A binder for this site on signal peptidase complex subunit 3 from Tetraselmis has to cover a set of strands where acids, amides and serines lie among a few nonpolar side chains. Covering a polar group strips away its water, so the chemical problem is to balance close packing against hydrogen bonding.

The target sequence, which may be a single domain of the protein: MHSVLVRANALLTFAGTTLSFMALGAMFTDFFHKSSPEVAMSIKSVERLYNTPSGNDEAYVVMDLQADLRSVFSWNTKQLFLFINVEYETNKNQLNQVVVFDKIVQTRESAVISNKKLRNKYNLVDQGRNLRGRQVNLTVTWQVMPIVGALYTQSQTFQATLPKEYVVSKGFRY

The starting binder, a nanobody: EVQLVESGGGVVQPGGSLRLSCVASRITYTLKAMAWYRQTPGNQRDWLATIFKTGWTNYADSVKGRFTVSRDNAKNTVYLQMNSLRPEDTALYYCRDYNYDYWGQGTLVTVSS

The two are predicted to dock like this:
């Protein structure tokens, strides 16, 4: 009876110690991983930019996203969470951030993205009338989710300007 | 602040070749992700090809196999080699910088007999 408890404790200690060393080893080898992600993005067109009856400006945009994130994948990479923010300042708020697109990238093979007509998945909505002529930052962010260790985040920012007038019928092309 | 300058356009016979160049107006501005576009009168600008600083490239299906984008980082220059030119390739050709959304003024390519 007592030898069973002592043996169970020894097994748990050995398992915990072994897993801890394996985790530290994995994190150490991943430290030497070199990555060179390539991302390019722009707004291709604005299909609609209007003020809703509730008083909020709303935009529907078509974006151009080209990305090669294959080099971000290592043996320790579970997946990437990619998302796109539209960021801008107004007199009322120093920083407005609206997520317009997201995607989970689960494999190295699917980490090449070339979408020349990427529509926003989530509406670009301002809490007032601040979108006309607005300079915005388009920030592409990818969160690297490792098998072992803490997730980390990388991003790249691109500049754009929204149309000076509302777009209701024809669309606006850059 | 920074302008992109295209060059190398001209008149060429069908089946001919041209090489376009794109440079930044300021020597201190390093070209990063760059693209080539073309525009015919009365139409939207069409994307042709993108080249990244590492040399990774993407091509539009309409020009894949005939056009080659390249860069020389030592000269801070991006090129578009156009082969097997057709009359429908007649257009104003632009280069573009994605990071700050800079565009050039364009260079005219005419393919005619």
């Amino acid at each position: 009876m007592h030898s069973v408890l002592v043996r169970a404790n020894a097994l748990l200690t050995f398992a915990g110690t072994t897993l801890s060393f394996m985790a530290l080893g994995a994190m150490f080898t991943d430290f030497f991983h070199k990555s060179s992600p390539e991302v390019a993005m722009s707004i291709k067109s604005v299909e609609r930019l209007y003020n809703t009856p509730s008083g909020n400006d709303e935009a529907y945009v078509v974006m151009d996203l080209q990305a090669d994130l294959r080099s971000v994948f290592s043996w320790n990479t579970k997946q990437l969470f990619l998302f796109i923010n539209v960021e801008y300042e107004t007199n009322k708020n120093q920083l407005n951030q609206v997520v317009v697109f997201d995607k989970i990238v689960q494999t190295r093979e699917s980490a090449v993205i070339s979408n020349k007509k990427l529509r926003n998945k989530y509406n670009l909505v301002d809490q007032g009338r601040n979108l006309r002529g607005r300079q915005v930052n388009l920030t592409v962010t990818w969160q690297v989710m490792p098998i072992v260790g803490a997730l980390y985040t990388q991003s790249q920012t691109f500049q754009a300007t929204l149309p000076k007038e509302y777009v209701v019928s024809k669309g606006f092309r850059y | 602040e920074v302008q992109l300058v295209e060059s190398g356009g001209g008149v060429v016979q069908p089946g001919g070749s041209l090489r376009l160049s794109c440079v930044a107006s300021r020597i201190t501005y390093t070209l990063k992700a760059m693209a080539w576009y073309r525009q015919t009168p009365g139409n939207q600008r069409d994307w042709l090809a993108t080249i990244f600083k590492t040399g990774w490239t993407n091509y539009a299906d309409s020009v894949k196999g005939r056009f080659t984008v390249s860069r020389d980082n030592a000269k801070n220059t991006v090129y578009l080699q156009m082969n097997s030119l057709r009359p429908e390739d007649t257009a104003l050709y632009y280069c573009r910088d994605y990071n700050y959304d800079y565009w050039g003024q364009g260079t005219l390519v005419t393919v005619s007999s």

Residues are numbered sequentially along each chain, not by an antibody scheme. Every structure and every effect on binding described here is a computed prediction, and none has been measured.

In the starting model, the binder's CDR2 (Thr50, Phe52, Thr54, Trp56 and Asn58) lies over target residues Glu38 to Ala40 and Gln66 to Asp68. From CDR3, Arg96 and Tyr98 meet the area around target Ser42, and Asn99 reaches target Gln159. The framework touches target Lys116 and Arg173. Each round is built on and compared with the incumbent, the best design so far.

Round 1 makes the substitution N58H, which is predicted to be strongly deleterious. Binder Asn58 hydrogen bonds to target Gln66, whereas the histidine variant cannot be placed on the target with confidence. Histidine can also form hydrogen bonds, but its ring may not fit where the smaller amide does.

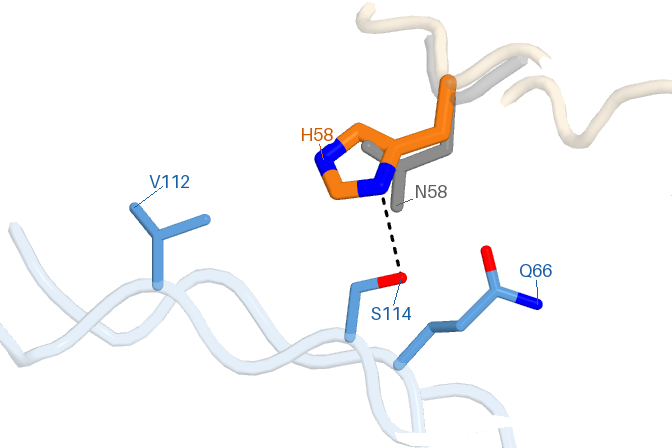
N58H near target Gln66, Val112 and Ser114, with the old side chain in gray, the new one in orange and target residues in blue. The close-ups each come from a single predicted structure, whose polar contacts are dashed; a bond that most other predictions lack is treated as absent in the text.

Round 2 combines A33G/Y98V/Y100H and gives a much poorer predicted binder. Binder Tyr98 rests against target Ala40, Ser42 and Phe158 and hydrogen bonds to Asp64 and Gln66, while binder Ala33 (in CDR1) and Tyr100 only graze the target. The variant has no reliable binding geometry. Losing the ring and hydroxyl of Tyr98 is a likely cause, though the substitutions cannot be separated.

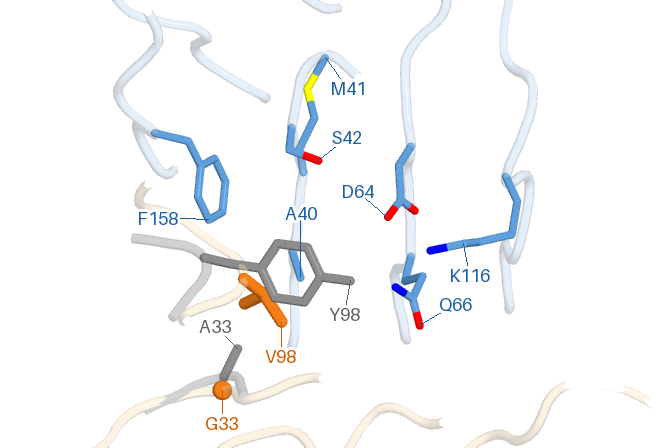
Y98V and A33G, overlaid on the earlier design's pose, near target Ala40, Ser42, Asp64 and Gln66.

In round 3, T50L is predicted to be beneficial. Binder Thr50 both contacts and hydrogen bonds to target Gln66. Leucine keeps only the packing, and binder Tyr98 also loses its hydrogen bond to Gln66. A nonpolar cover for this glutamine therefore seems to be worth more than those bonds. The T50L variant becomes the incumbent.

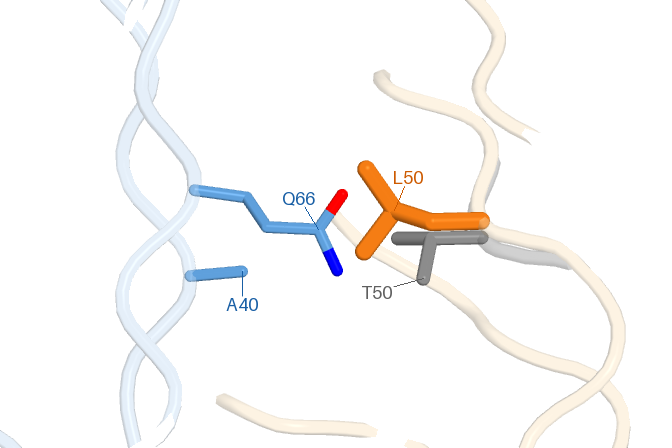
T50L beside target Ala40 and Gln66.

Round 4 tries F52Y, computed to be highly unfavorable. In the incumbent, binder Phe52 spans two target segments, touching Glu38, Val39 and Ala40 on one and Ala67 and Asp68 on the other. With tyrosine, no convincing complex forms. The only addition is a hydroxyl, which suggests that the ring tip has no room or no partner for a polar group.

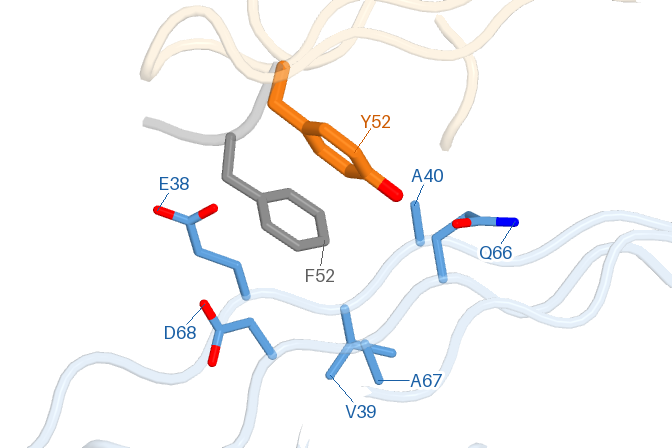
F52Y among target Glu38, Val39, Ala40, Ala67 and Asp68.

L50F, in round 5, is predicted to weaken binding greatly. Binder Leu50 sits against target Gln66, but with phenylalanine the binder's placement becomes uncertain. Since leucine outperforms both threonine and phenylalanine, the space probably suits a medium aliphatic side chain and cannot take a rigid ring.

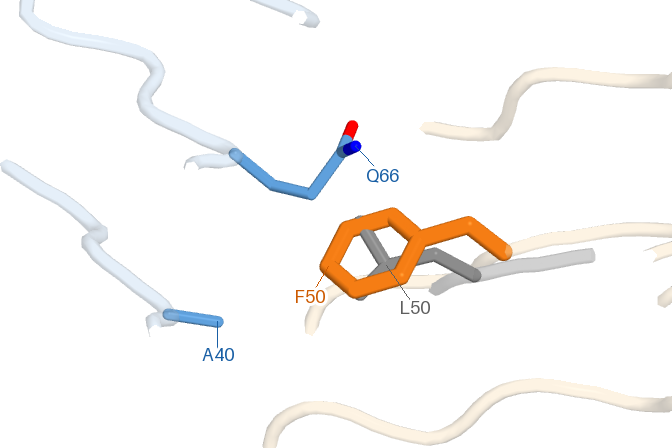
L50F beside target Ala40 and Gln66.

Round 6 alters CDR2 with F52Y/T54H/W56I, which is predicted to be severely damaging. Besides the packing of Phe52, it puts at stake the hydrogen bonds from binder Thr54 to target Glu38 and the contact of binder Trp56 with target Val112. No dependable model of the new contacts emerges. F52Y alone is enough for such a result, so little can be inferred about the other substitutions.

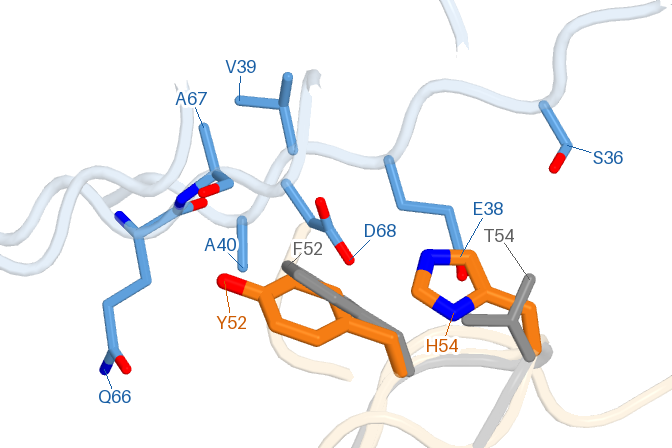
F52Y and T54H, overlaid on the earlier design's pose, near target Glu38, Ala40 and Asp68.

Round 7 introduces W56R, and the variant is a poorer predicted binder. Binder Trp56 leans on target Val112, whereas arginine forms salt bridges with target Glu38 and Asp68 and comes close to the like charge of target Arg70. Binder Phe52 also loses target Ala67 and Asp68, and binder Lys53 loses its backbone hydrogen bond to Glu38. The salt bridges and some new packing elsewhere apparently do not repay the repulsion and the disturbance of CDR2.

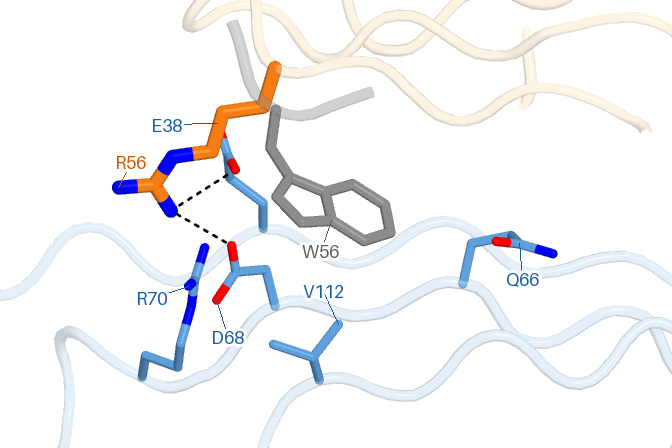
W56R with target Glu38, Asp68, Arg70 and Val112.

In round 8, Y98W is computed to be very unfavorable. The incumbent's Tyr98 lies over target Ala40 and Ser42 and hydrogen bonds to Asp64, while the tryptophan variant finds no well-defined position. Aromatic character alone seems insufficient, perhaps because the indole is too wide or cannot replace the hydroxyl.

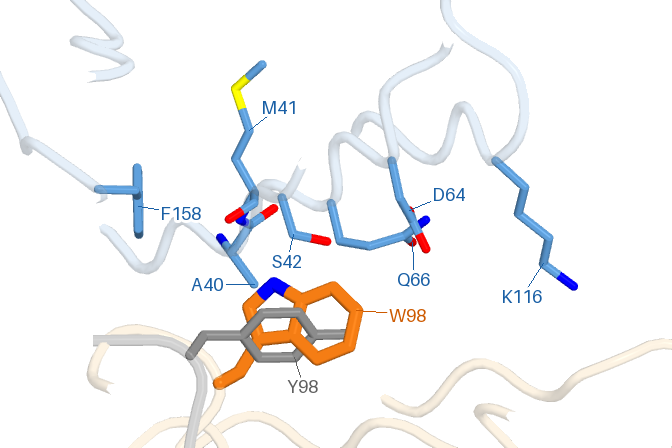
Y98W near target Ala40, Ser42, Asp64 and Phe158.

Round 9 tests Y98P, predicted to be strongly deleterious. Proline still touches target Ala40 but reaches neither Ser42 nor Asp64. The effect spreads to CDR2, where Phe52 loses target Ala40 and Thr54 loses a hydrogen bond to target Glu38. The short side chain and constrained backbone may shift how the whole binder sits.

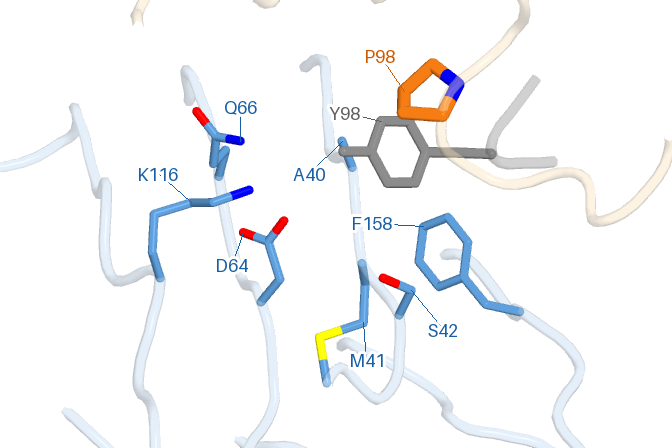
Y98P near target Ala40, Ser42, Asp64 and Phe158.

T54Y, the substitution in round 10, is predicted to be neutral. Binder Thr54 hydrogen bonds to target Glu38 through both backbone and side chain. Tyrosine keeps the backbone bond and trades the other for packing against target Ser36 and Glu38, so the threonine hydroxyl appears replaceable. The incumbent is retained.

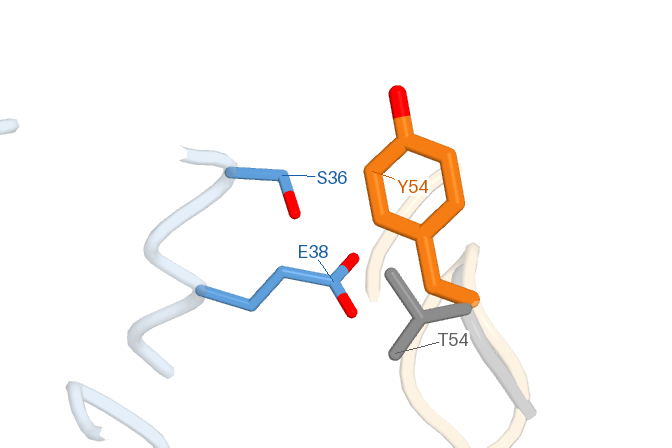
T54Y beside target Ser36 and Glu38.

Round 11 brings together N58Q/R96P/Y98R and is predicted to weaken binding sharply. In the incumbent, Asn58 hydrogen bonds to target Gln66 and Ser114, Arg96 to target Ser42, and Tyr98 to target Asp64. All of these binder side chains change at once, and proline may also distort CDR3. The resulting complex is too uncertain to show which change matters most.

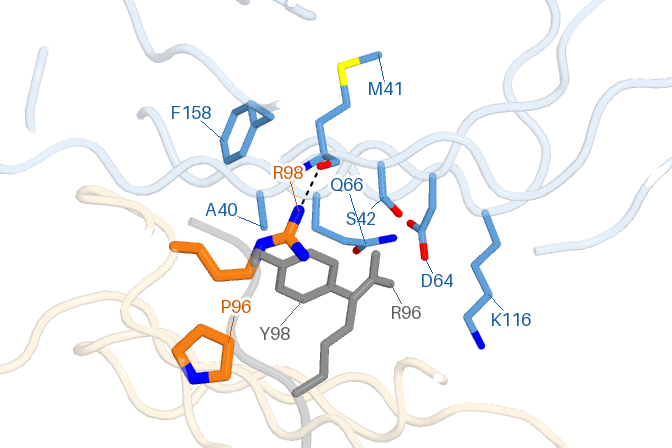
Y98R and R96P near target Ala40, Ser42, Asp64 and Lys116.

Round 12, A33W/W56I/N58H, yields a far poorer predicted binder. Binder Ala33 only brushes target Val39 and Ala40, and tryptophan may overfill that gap, while isoleucine removes the ring that meets target Val112. With no trustworthy placement these remain guesses, particularly as N58H is already damaging by itself in the starting design.

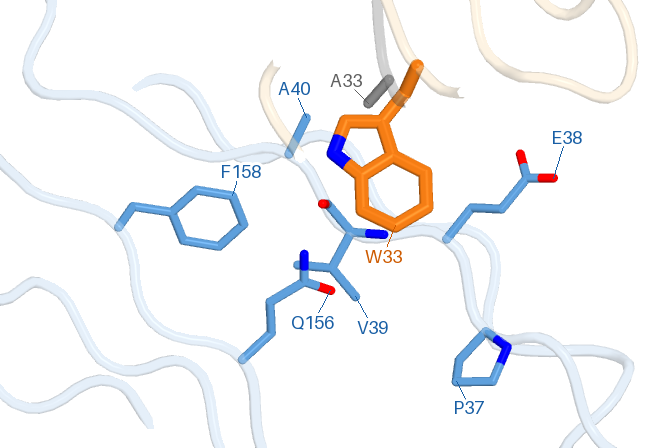
A33W facing target Val39, Ala40, Gln156 and Phe158.

In round 13, N99Q is predicted to strengthen binding. The incumbent's Asn99 hydrogen bonds to target Gln156. Glutamine, longer by a methylene, instead pairs its backbone with that of target Gln159, while binder Tyr98 loses its bond to target Asp64. The extra length may let CDR3 settle more comfortably along the strand, but this exchange of contacts does not clearly explain the gain. The incumbent now carries T50L/N99Q.

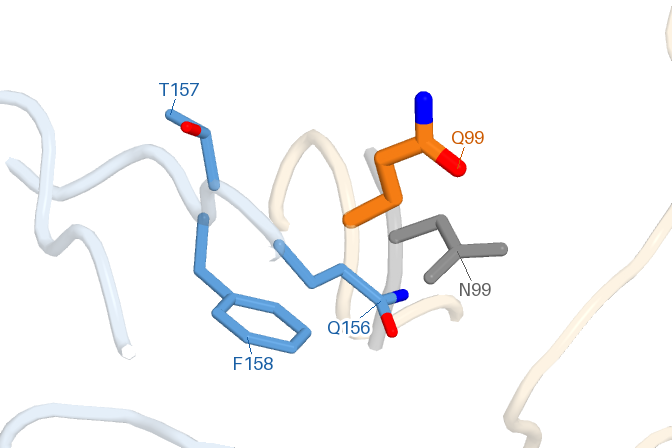
N99Q alongside target Gln156, Thr157 and Phe158.

Round 14 applies T54A/R96F/D101N, which is computed to be favorable. Binder Ala54 keeps only the backbone hydrogen bond to target Glu38. Binder Phe96 lies against target Ser42, where arginine makes a hydrogen bond, and Asn101, like the aspartate, hardly reaches target Gln159. Elsewhere, binder Tyr98 gains contact with target Met41 and recovers its bond to Asp64, and binder Gln99 adds a bond to target Gln156. Better seating of CDR3 is a plausible reason, although no single substitution can be credited. All three join the incumbent.

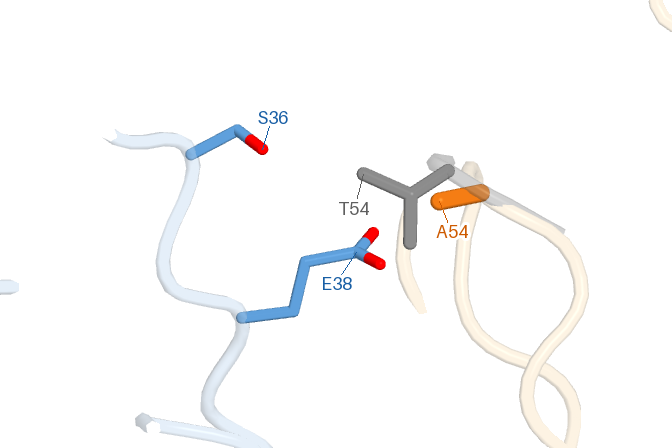
T54A beside target Ser36 and Glu38.

N101L, in round 15, is predicted to be highly damaging. Leucine makes fuller contact with target Gln159 than binder Asn101 does, but its CDR3 neighbors give way. Phe96 leaves target Ser42, Gln99 loses its backbone bond to Gln159, and Tyr100 no longer rests on that residue. The leucine may rearrange the loop at a cost greater than its own contact is worth.

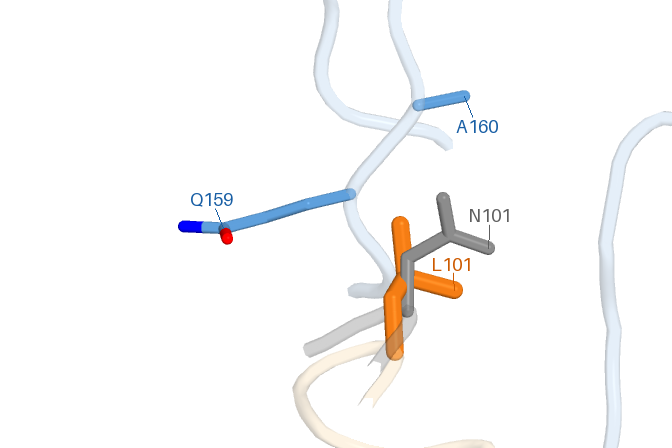
N101L next to target Gln159 and Ala160.

Round 16 makes F52W/N58F/Q99G, a combination computed to be strongly unfavorable. It enlarges the closely surrounded binder Phe52, removes the amide that bonds to target Gln66 and Ser114, and deletes the side chain beside target Gln156 and Thr157. The variant has no credible docked arrangement, and any of these changes could be responsible.

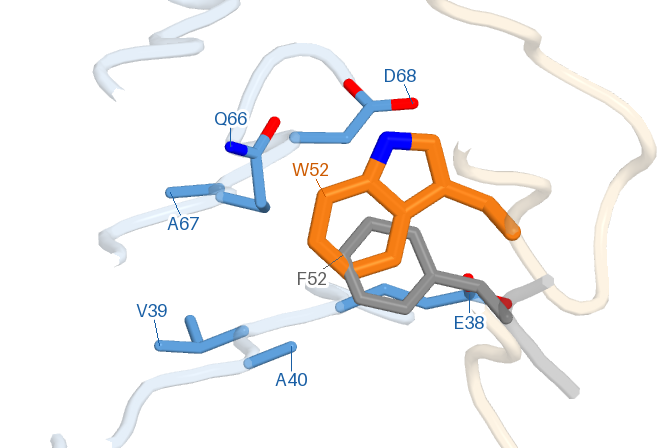
F52W among target Glu38, Val39, Ala40, Ala67 and Asp68.

In round 17, A54P/Y100S/N101G is predicted to be very deleterious. Proline, which lacks a backbone NH, loses the hydrogen bond that binder Ala54 makes to target Glu38. Binder Lys53 loses its bond there too, and Phe52 parts from target Ala67 and Asp68. In CDR3, Ser100 only skims target Gln159, where tyrosine packs, and Gly101 stays marginal. New contacts from binder Ala33 to target Ala40 and from binder Trp56 to target Asp68 do not compensate. A distorted CDR2 is a reasonable suspect, but the proline is not tested alone.

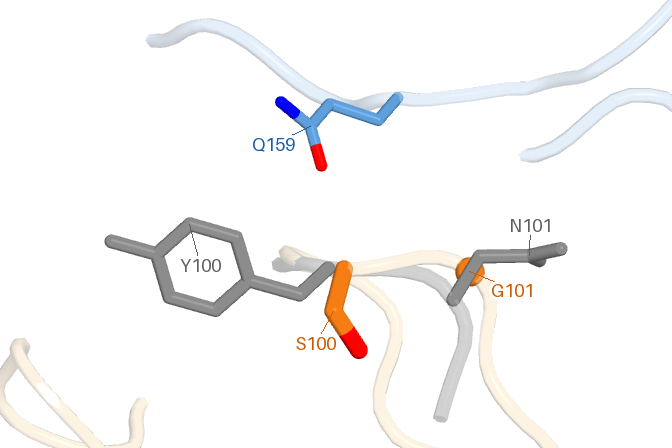
Y100S and N101G next to target Gln159.

Round 18 tries Y100N, which is predicted to be tolerated, with essentially no change. Binder Tyr100 lies against target Gln159, whereas asparagine makes no consistent contact, and the backbone bond from binder Gln99 to Gln159 also goes. Both interactions therefore seem dispensable, and their loss alone is unlikely to explain the result for N101L. The incumbent keeps Tyr100.

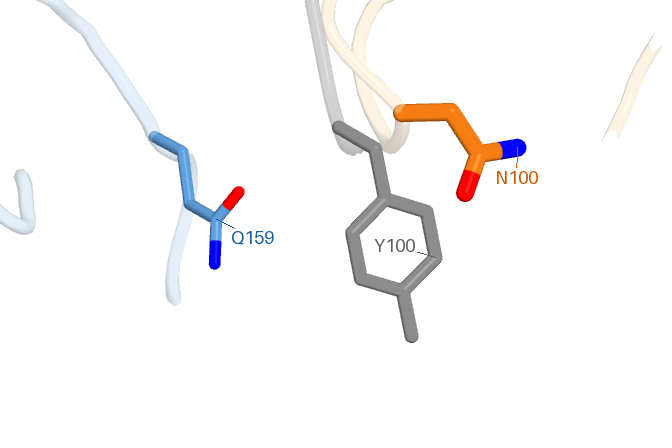
Y100N next to target Gln159.

The best design overall is the incumbent from round 14, carrying T50L/T54A/R96F/N99Q/D101N. It is a far better predicted binder than the starting nanobody, and its interface is modelled with confidence.

Its sequence: EVQLVESGGGVVQPGGSLRLSCVASRITYTLKAMAWYRQTPGNQRDWLALIFKAGWTNYADSVKGRFTVSRDNAKNTVYLQMNSLRPEDTALYYCFDYQYNYWGQGTLVTVSS

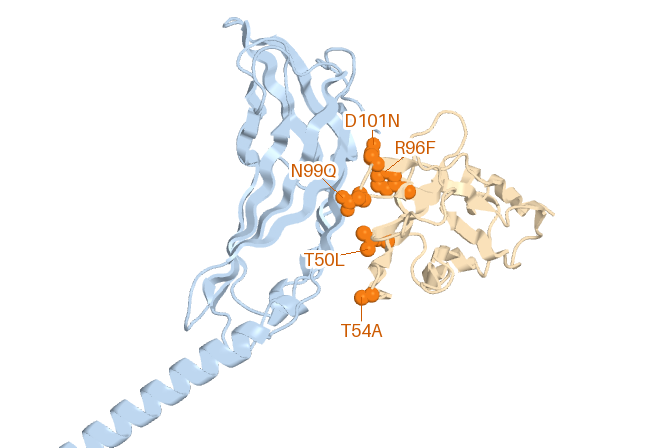
The whole final complex, with the target in pale blue, the binder in pale orange and the side chains that differ from the start as orange spheres.

For this target, the predictions favor an interface built on two closely fitted aromatic residues. Binder position 52 calls for phenylalanine, bridging target Glu38 to Ala40 and Ala67 to Asp68. Position 98 calls for tyrosine, covering target Ala40, Met41, Ser42 and Phe158 while hydrogen bonding to Asp64. Around them, the preferred binder residues are a medium aliphatic Leu50 against target Gln66, a broad Trp56 against target Val112, a short amide at Asn58 for target Gln66 and Ser114, and a longer one at Gln99 for target Gln156 and Thr157. Ala54, Phe96 and Asn101 are favored as a set.

There is more freedom at binder position 100, which accepts asparagine, and at position 54, where the accepted side chains all preserve the backbone bond to target Glu38. The single substitutions argue against a ring at 50 or 58, a hydroxyl at 52, arginine at 56, tryptophan or proline at 98, and leucine at 101. Proline at 54 or 96 is suspect, though only from combinations. More broadly, the predictions favor keeping both loops seated over adding a salt bridge or a nonpolar contact that displaces its neighbors.